Mutating a minibinder against RNA polymerase subunit Rpo5

The target was DNA-directed RNA polymerase subunit Rpo5 from Saccharolobus islandicus.

Target sequence: MRGSSNRKIDPRIHYLVPKHEVLSIDEAYKILKELGIRPEQLPWIRASDPVARSINAKPGDIIRIIRKSQLYGEVVSYRYVISG

Starting binder: SEELRKKLDEILEEVLSNADVSDEPREIVRREGKKAIADFVKLPATKENMARFLQEMDRAFADQGMDKSMDAFVPAFFKLMSQ

Backbone model:
């Protein structure tokens, strides 16, 4: 296990930081059309957010968040990336 | 269905009690979450209805900057529904 000392136990290692992925332009267009909304009507996430930074999301991108269940499949959510 | 509503309310309250937010965003999510729960328990627990419910909860938490609370809510919800 970490021989490393600063492995102070971060419960989020076991917790579900769900998968975040930046959508391609085609994917974003499709989902916005399915939802019937403009991008800025999605809930926001700042480009400076640590998770957004980790996937190199830029203002104007749409992020898909995937939360999985063993029994019920997956549930997706979306975020619009804003500056800041 | 009253039993389900009560259990979902308990999950919501536990998640809200652990959230590091002020009273106003907490109360906004409590109100919106209880309404979403009340609507959900009136419907069959189909995959579509569960997904729609979780998107409503996601929006309520996200609008108040409470993504971590949503991350805690979803596993508890699925655990309850698997029983």
């Amino acid at each position: 296990m970490r021989g490393s000392s600063n492995r102070k136990i971060d419960p989020r290692i076991h917790y579900l930081v769900p998968k975040h992925e930046v959508l391609s332009i085609d994917e974003a267009y499709k989902i916005l059309k399915e939802l019937g909304i403009r991008p800025e009507q999605l809930p926001w996430i700042r480009a400076s957010d640590p998770v957004a930074r980790s996937i190199n999301a830029k203002p104007g991108d749409i992020i898909r968040i995937i939360r999985k269940s063993q029994l019920y499949g997956e549930v997706v959510s979306y975020r619009y990336v804003i500056s800041g | 269905s009253e039993e389900l509503r009560k259990k979902l309310d308990e999950i919501l309250e536990e998640v809200l009690s652990n959230a590091d937010v002020s009273d106003e965003p907490r109360e906004i999510v409590r109100r919106e979450g209880k309404k979403a729960i009340a609507d959900f328990v009136k419907l069959p627990a189909t995959k579509e209805n569960m997904a729609r419910f979780l998107q409503e909860m996601d929006r309520a938490f996200a609008d108040q900057g409470m993504d971590k609370s949503m991350d805690a809510f979803v596993p508890a919800f699925f655990k309850l529904m698997s029983q």

All structures and changes in binding were computed predictions, and none was checked by experiment.

The first step combined P75V and F78Y in the binder's fourth helix, and the pair came out behind the starting design in the prediction. P75 had no stable partner, whereas F78 lay against target S69, Y72 and V75. The mutant could not be placed reliably, so its contacts offered no explanation. The starting design remained the template, the best design so far and the basis for the next step.

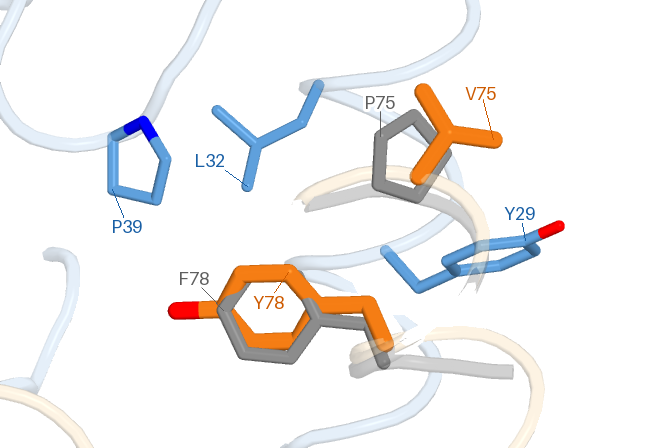
F78Y and P75V with target Y29, L32 and P39, the old binder overlaid on the new pose (old side chains gray, new ones orange, target residues blue). In every panel, a dashed line is a polar contact in that particular model; the text follows the consensus of the predictions, so the two can differ.

The second step paired E56K, in helix 3, with P75Q, and predicted affinity increased. Position 56 made no lasting contact either way, but Q75 reached target L16. The binder shifted, and its F78 traded target Y72 and V75 for K68. Removing a proline may also have eased helix 4, although neither mutation was tested alone. Both entered the template.

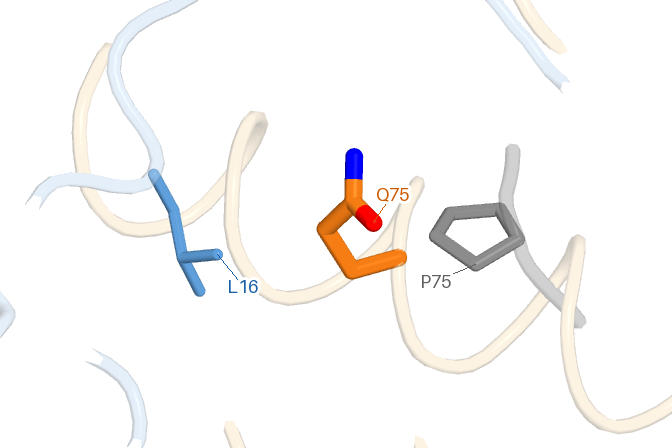
P75Q beside target L16.

Next came A19N and D20H in a binder loop, which left the prediction about level. Residue 19 stayed uninvolved, and H20 lost the aspartate's contact with target S4. In a shifted pose, binder Q55 gained a hydrogen bond to the target's V76 backbone while binder D58 lost one to target S77. These changes may have cancelled out, and the template was kept.

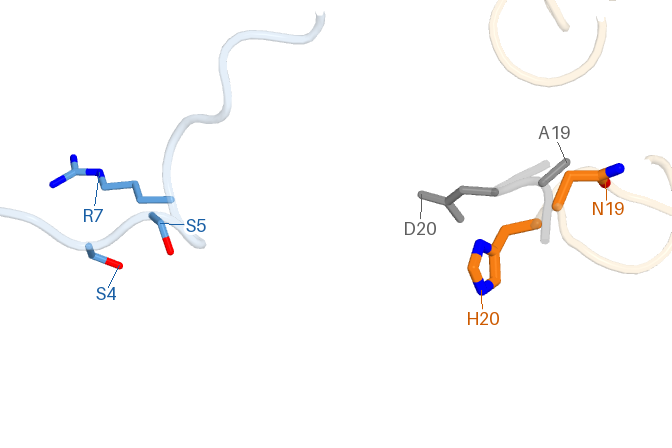
D20H and A19N with target S4, S5 and R7.

With R59S in helix 3, the design was far less likely to bind, by the model. The arginine had rested on target P43 and donated a hydrogen bond to the backbone of target Q41. The serine variant had no dependable pose, suggesting that length or positive charge mattered here. R59 was retained.

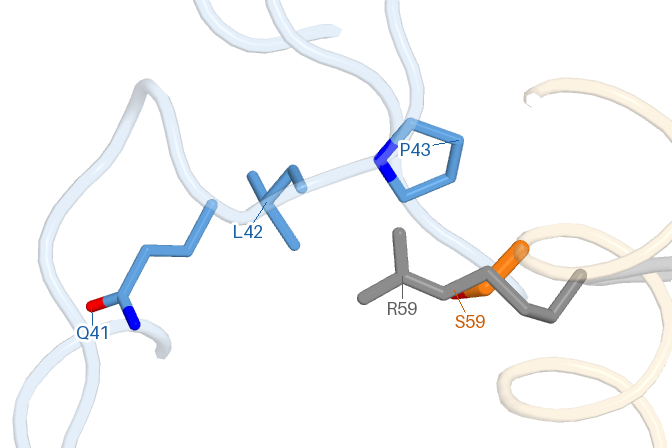
R59S with target Q41, L42 and P43.

Step five, A51K in helix 3, was predicted to stabilize the complex. Alanine had only grazed target V75, whereas lysine formed a hydrogen bond to the backbone of target E74. Its long side chain probably helped by carrying a donor to a strand carbonyl, something a methyl group cannot do. Although binder F78 lost touch with target K68, K51 joined the template.

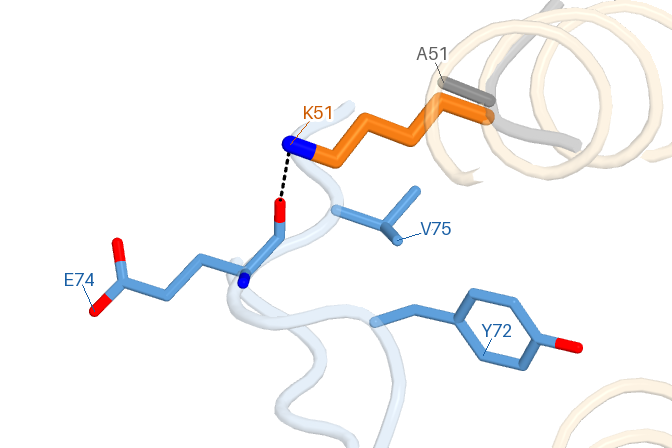
A51K with target Y72, E74 and V75.

R59K and Q75D together left predicted affinity essentially unchanged. K59 lost the bond to target Q41 and only brushed target P43, while D75 sat more firmly against target L16 than the glutamine had. Binder Q55 also bonded to the target's V76 backbone. Set beside the serine result, this hinted that a long, positive residue at 59 could suffice without the Q41 bond, though D75 might have masked a cost. Neither mutation was kept.

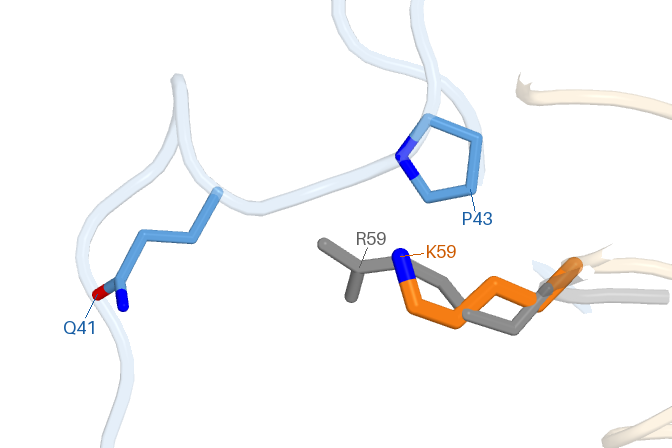
R59K with target Q41 and P43.

Step seven placed A45P in a binder loop, and the design tied with the template by the score. Neither residue engaged the target. Elsewhere, binder D20 gained a salt bridge to target R2 and a backbone hydrogen bond with target G3, so such contacts at the target's N-terminus apparently added little. The template stayed as it was.

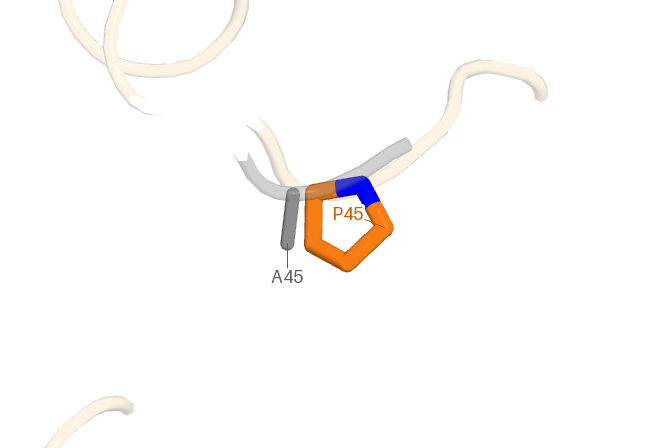
A45P, with no target residue near enough to draw.

M50L in helix 3 and M81V in helix 4 made no clear difference to predicted binding. L50 preserved the contact with target Y72, while residue 81 moved from that ring to target L71. The shifted binder reached target R2 through S17 and N18 but lost packing against target P18, V75 and R67. The target's L71 and Y72 loop seemed to tolerate other aliphatic partners, but both methionines stayed.

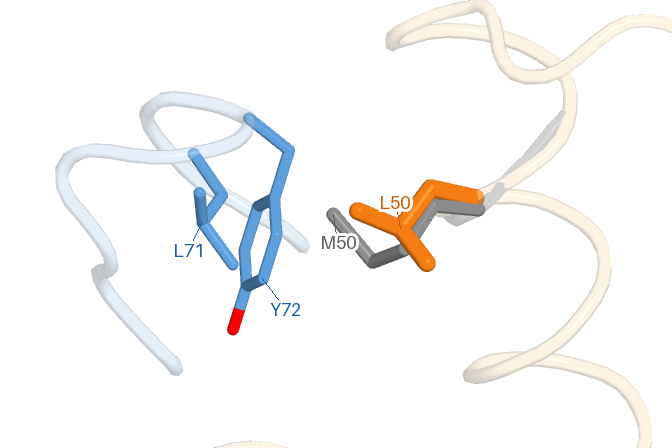
M50L with target L71 and Y72, the old binder overlaid on the new pose.

The ninth step, M50F with F78W, was inferior by the score. F50 still met target Y72, and W78 added target Y72 and V75 to the phenylalanine's contact with S69. The contacts did not explain the decline, a reminder that touching more residues need not improve a prediction. The pair was dropped.

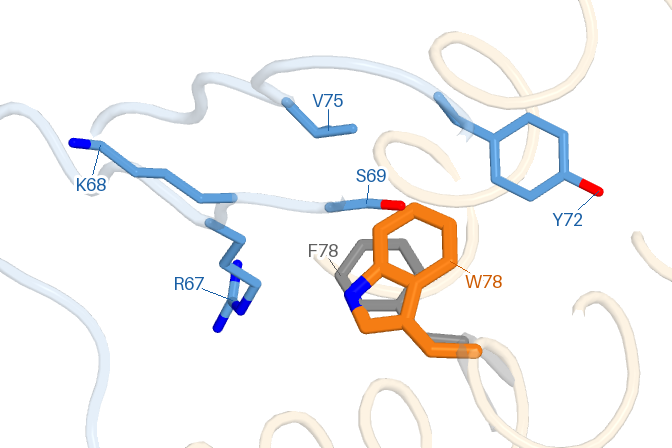
F78W with target R67, K68, S69, Y72 and V75.

After Q55F in helix 3, predicted affinity decreased sharply. The glutamine had touched target V76 only lightly in this template, and phenylalanine found no steady partner. Nearby, binder D58 lost its salt bridge to target R67 and its hydrogen bond to target S77, while binder M81 left target Y72. A bulky ring that could not bond to the strand backbone may have unseated the neighbouring polar contacts. Q55 was retained.

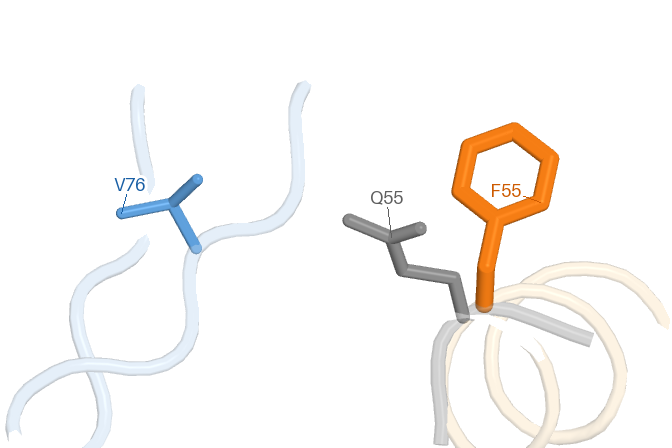
Q55F beside target V76.

Step eleven combined D58Q in helix 3 with D67W in helix 4 and came out far behind in the prediction. D58 had formed salt bridges with target R67 and R79 and a hydrogen bond with target S77. Binder D67 had also paired with R79, despite lying near the like-charged target D49. No trustworthy pose emerged for the mutant. Stripping negative charge from beside the arginines was a plausible cause, but it could not be separated from the tryptophan's bulk. Both aspartates stayed.

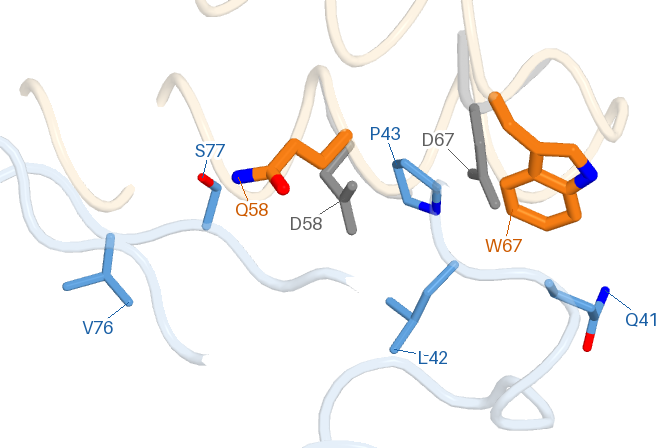
D67W and D58Q with target Q41, L42, P43, V76 and S77, the old binder overlaid on the new pose.

Step twelve combined A45P with D63L in helix 3 and came out far ahead in the prediction. P45 remained clear of the target, but L63 settled against target P43, which the aspartate had scarcely reached. Because A45P alone had been neutral on the same template, the gain pointed to D63L, possibly in concert with the proline. Leucine suits the nonpolar ring of P43 and avoids the cost of drawing a charge away from water.

Elsewhere, binder M50 gained target L71, and binder K51 and L54 met target Y72. Binder R59 let go of target Q41 and P43, so those contacts were apparently dispensable in this arrangement. Both mutations were carried forward.

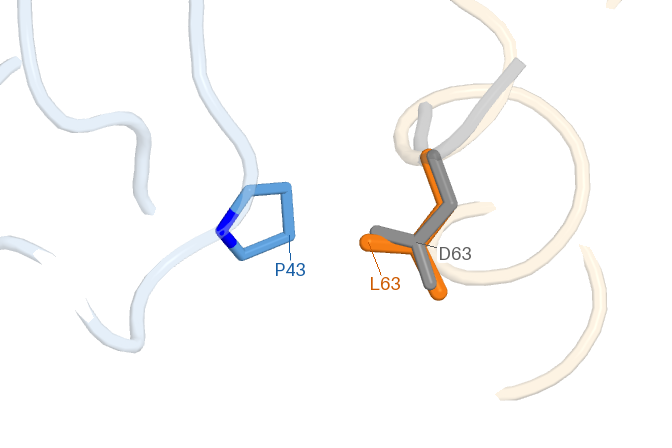
D63L beside target P43.

K47M in helix 3 was predicted to destabilize the complex severely. The lysine had lain along target L71 and Y72, and the mutant could not be positioned with any certainty. Methionine offers a similarly long side chain, so the charged tip may have mattered, although no salt bridge was seen to support that reading. The template kept K47.

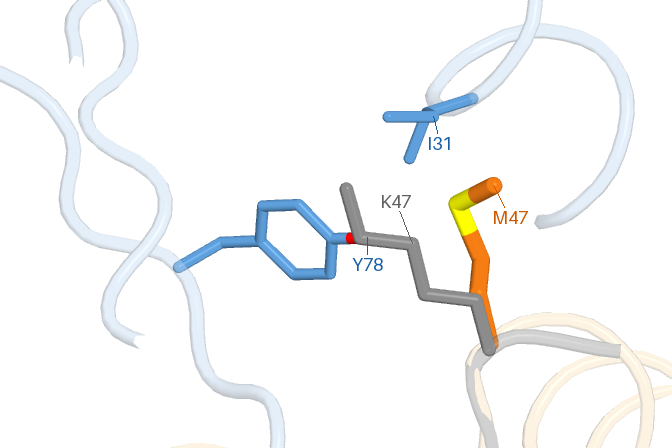
K47M with target I31 and Y78, the old binder overlaid on the new pose.

With M70I and Q75D in helix 4, the design was less likely to bind, by the model. M70 had leaned on target R67, whereas I70 only skimmed target R67 and R79. D75 again met target L16, and binder M50 and M81 both lost target L71. The shorter, branched isoleucine may have covered the arginine less well, but Q75D had not been tested alone and could have contributed. Neither was adopted.

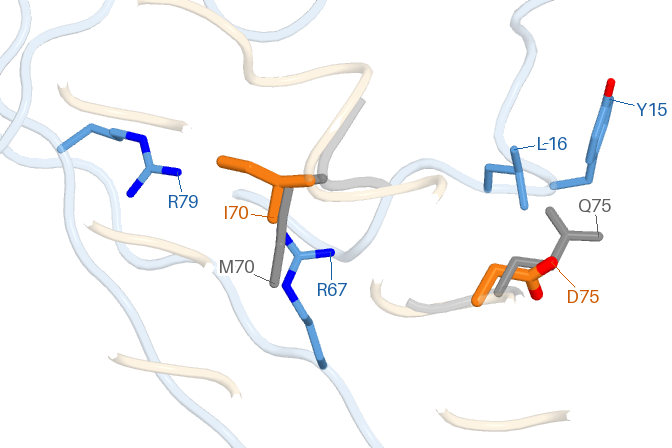
Q75D and M70I with target Y15, L16, R67 and R79.

D67A and M81F, also in helix 4, proved far inferior by the score. Alanine removed the carboxylate that had paired with target R79, and phenylalanine put a rigid ring where flexible methionine had met target L71. The new pose was too uncertain to interpret. As in step eleven, loss of binder D67 accompanied a large decline, but a second mutation again prevented a firm attribution. The template was unchanged.

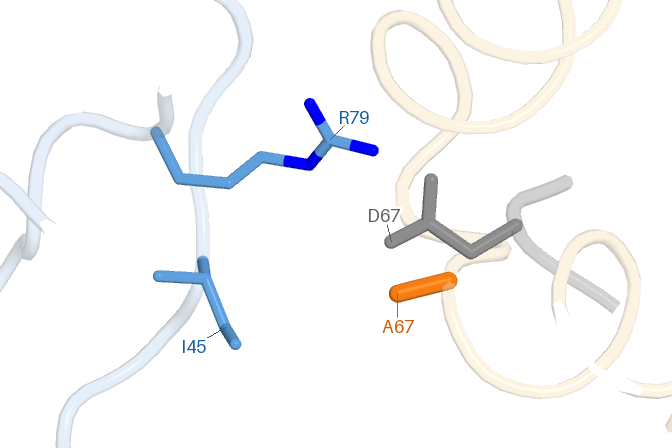
D67A with target I45 and R79.

The best design overall came from step twelve and carried A45P, A51K, E56K, D63L and P75Q. It finished far ahead of the start in the prediction, with a confidently modelled interface.

Final binder: SEELRKKLDEILEEVLSNADVSDEPREIVRREGKKAIADFVKLPPTKENMKRFLQKMDRAFALQGMDKSMDAFVQAFFKLMSQ

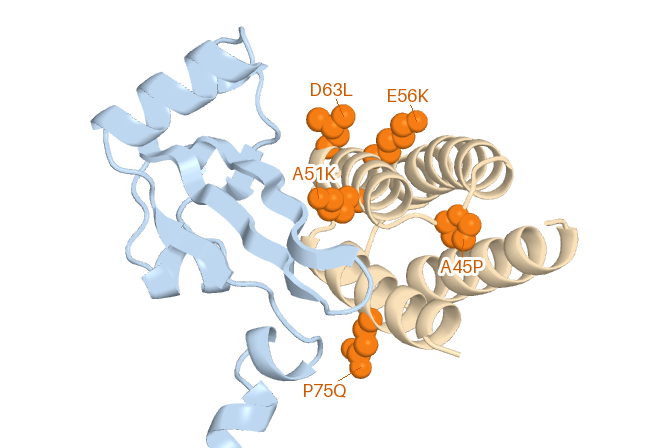
The whole final complex, with the target pale blue, the binder pale orange and side chains that differ from the start as orange spheres.

The predictions favored a binder whose third and fourth helices presented acidic residues to the target's arginines. Binder D58 paired with target R67 and R79, binder D67 with R79, and binder D71 with R67, while the binder's nonpolar M70 and V74 lay against R67. Next to this cluster, a glutamine at binder position 55 could bond to the backbone of target V76.

On one flank, the model preferred leucine to aspartate at binder position 63, facing target P43. On the other, it favored lysines at 47 and 51, which joined the binder's hydrophobic M50, L54, F78 and M81 around target L71 and Y72. A long, positive side chain also appeared useful at 59. The predictions argued against serine at 59, phenylalanine at 55 and methionine at 47. With less certainty, because those mutations came in pairs, they also argued against removing the acids at 58 and 67, enlarging the ring at 78, and placing isoleucine at 70 or phenylalanine at 50 or 81.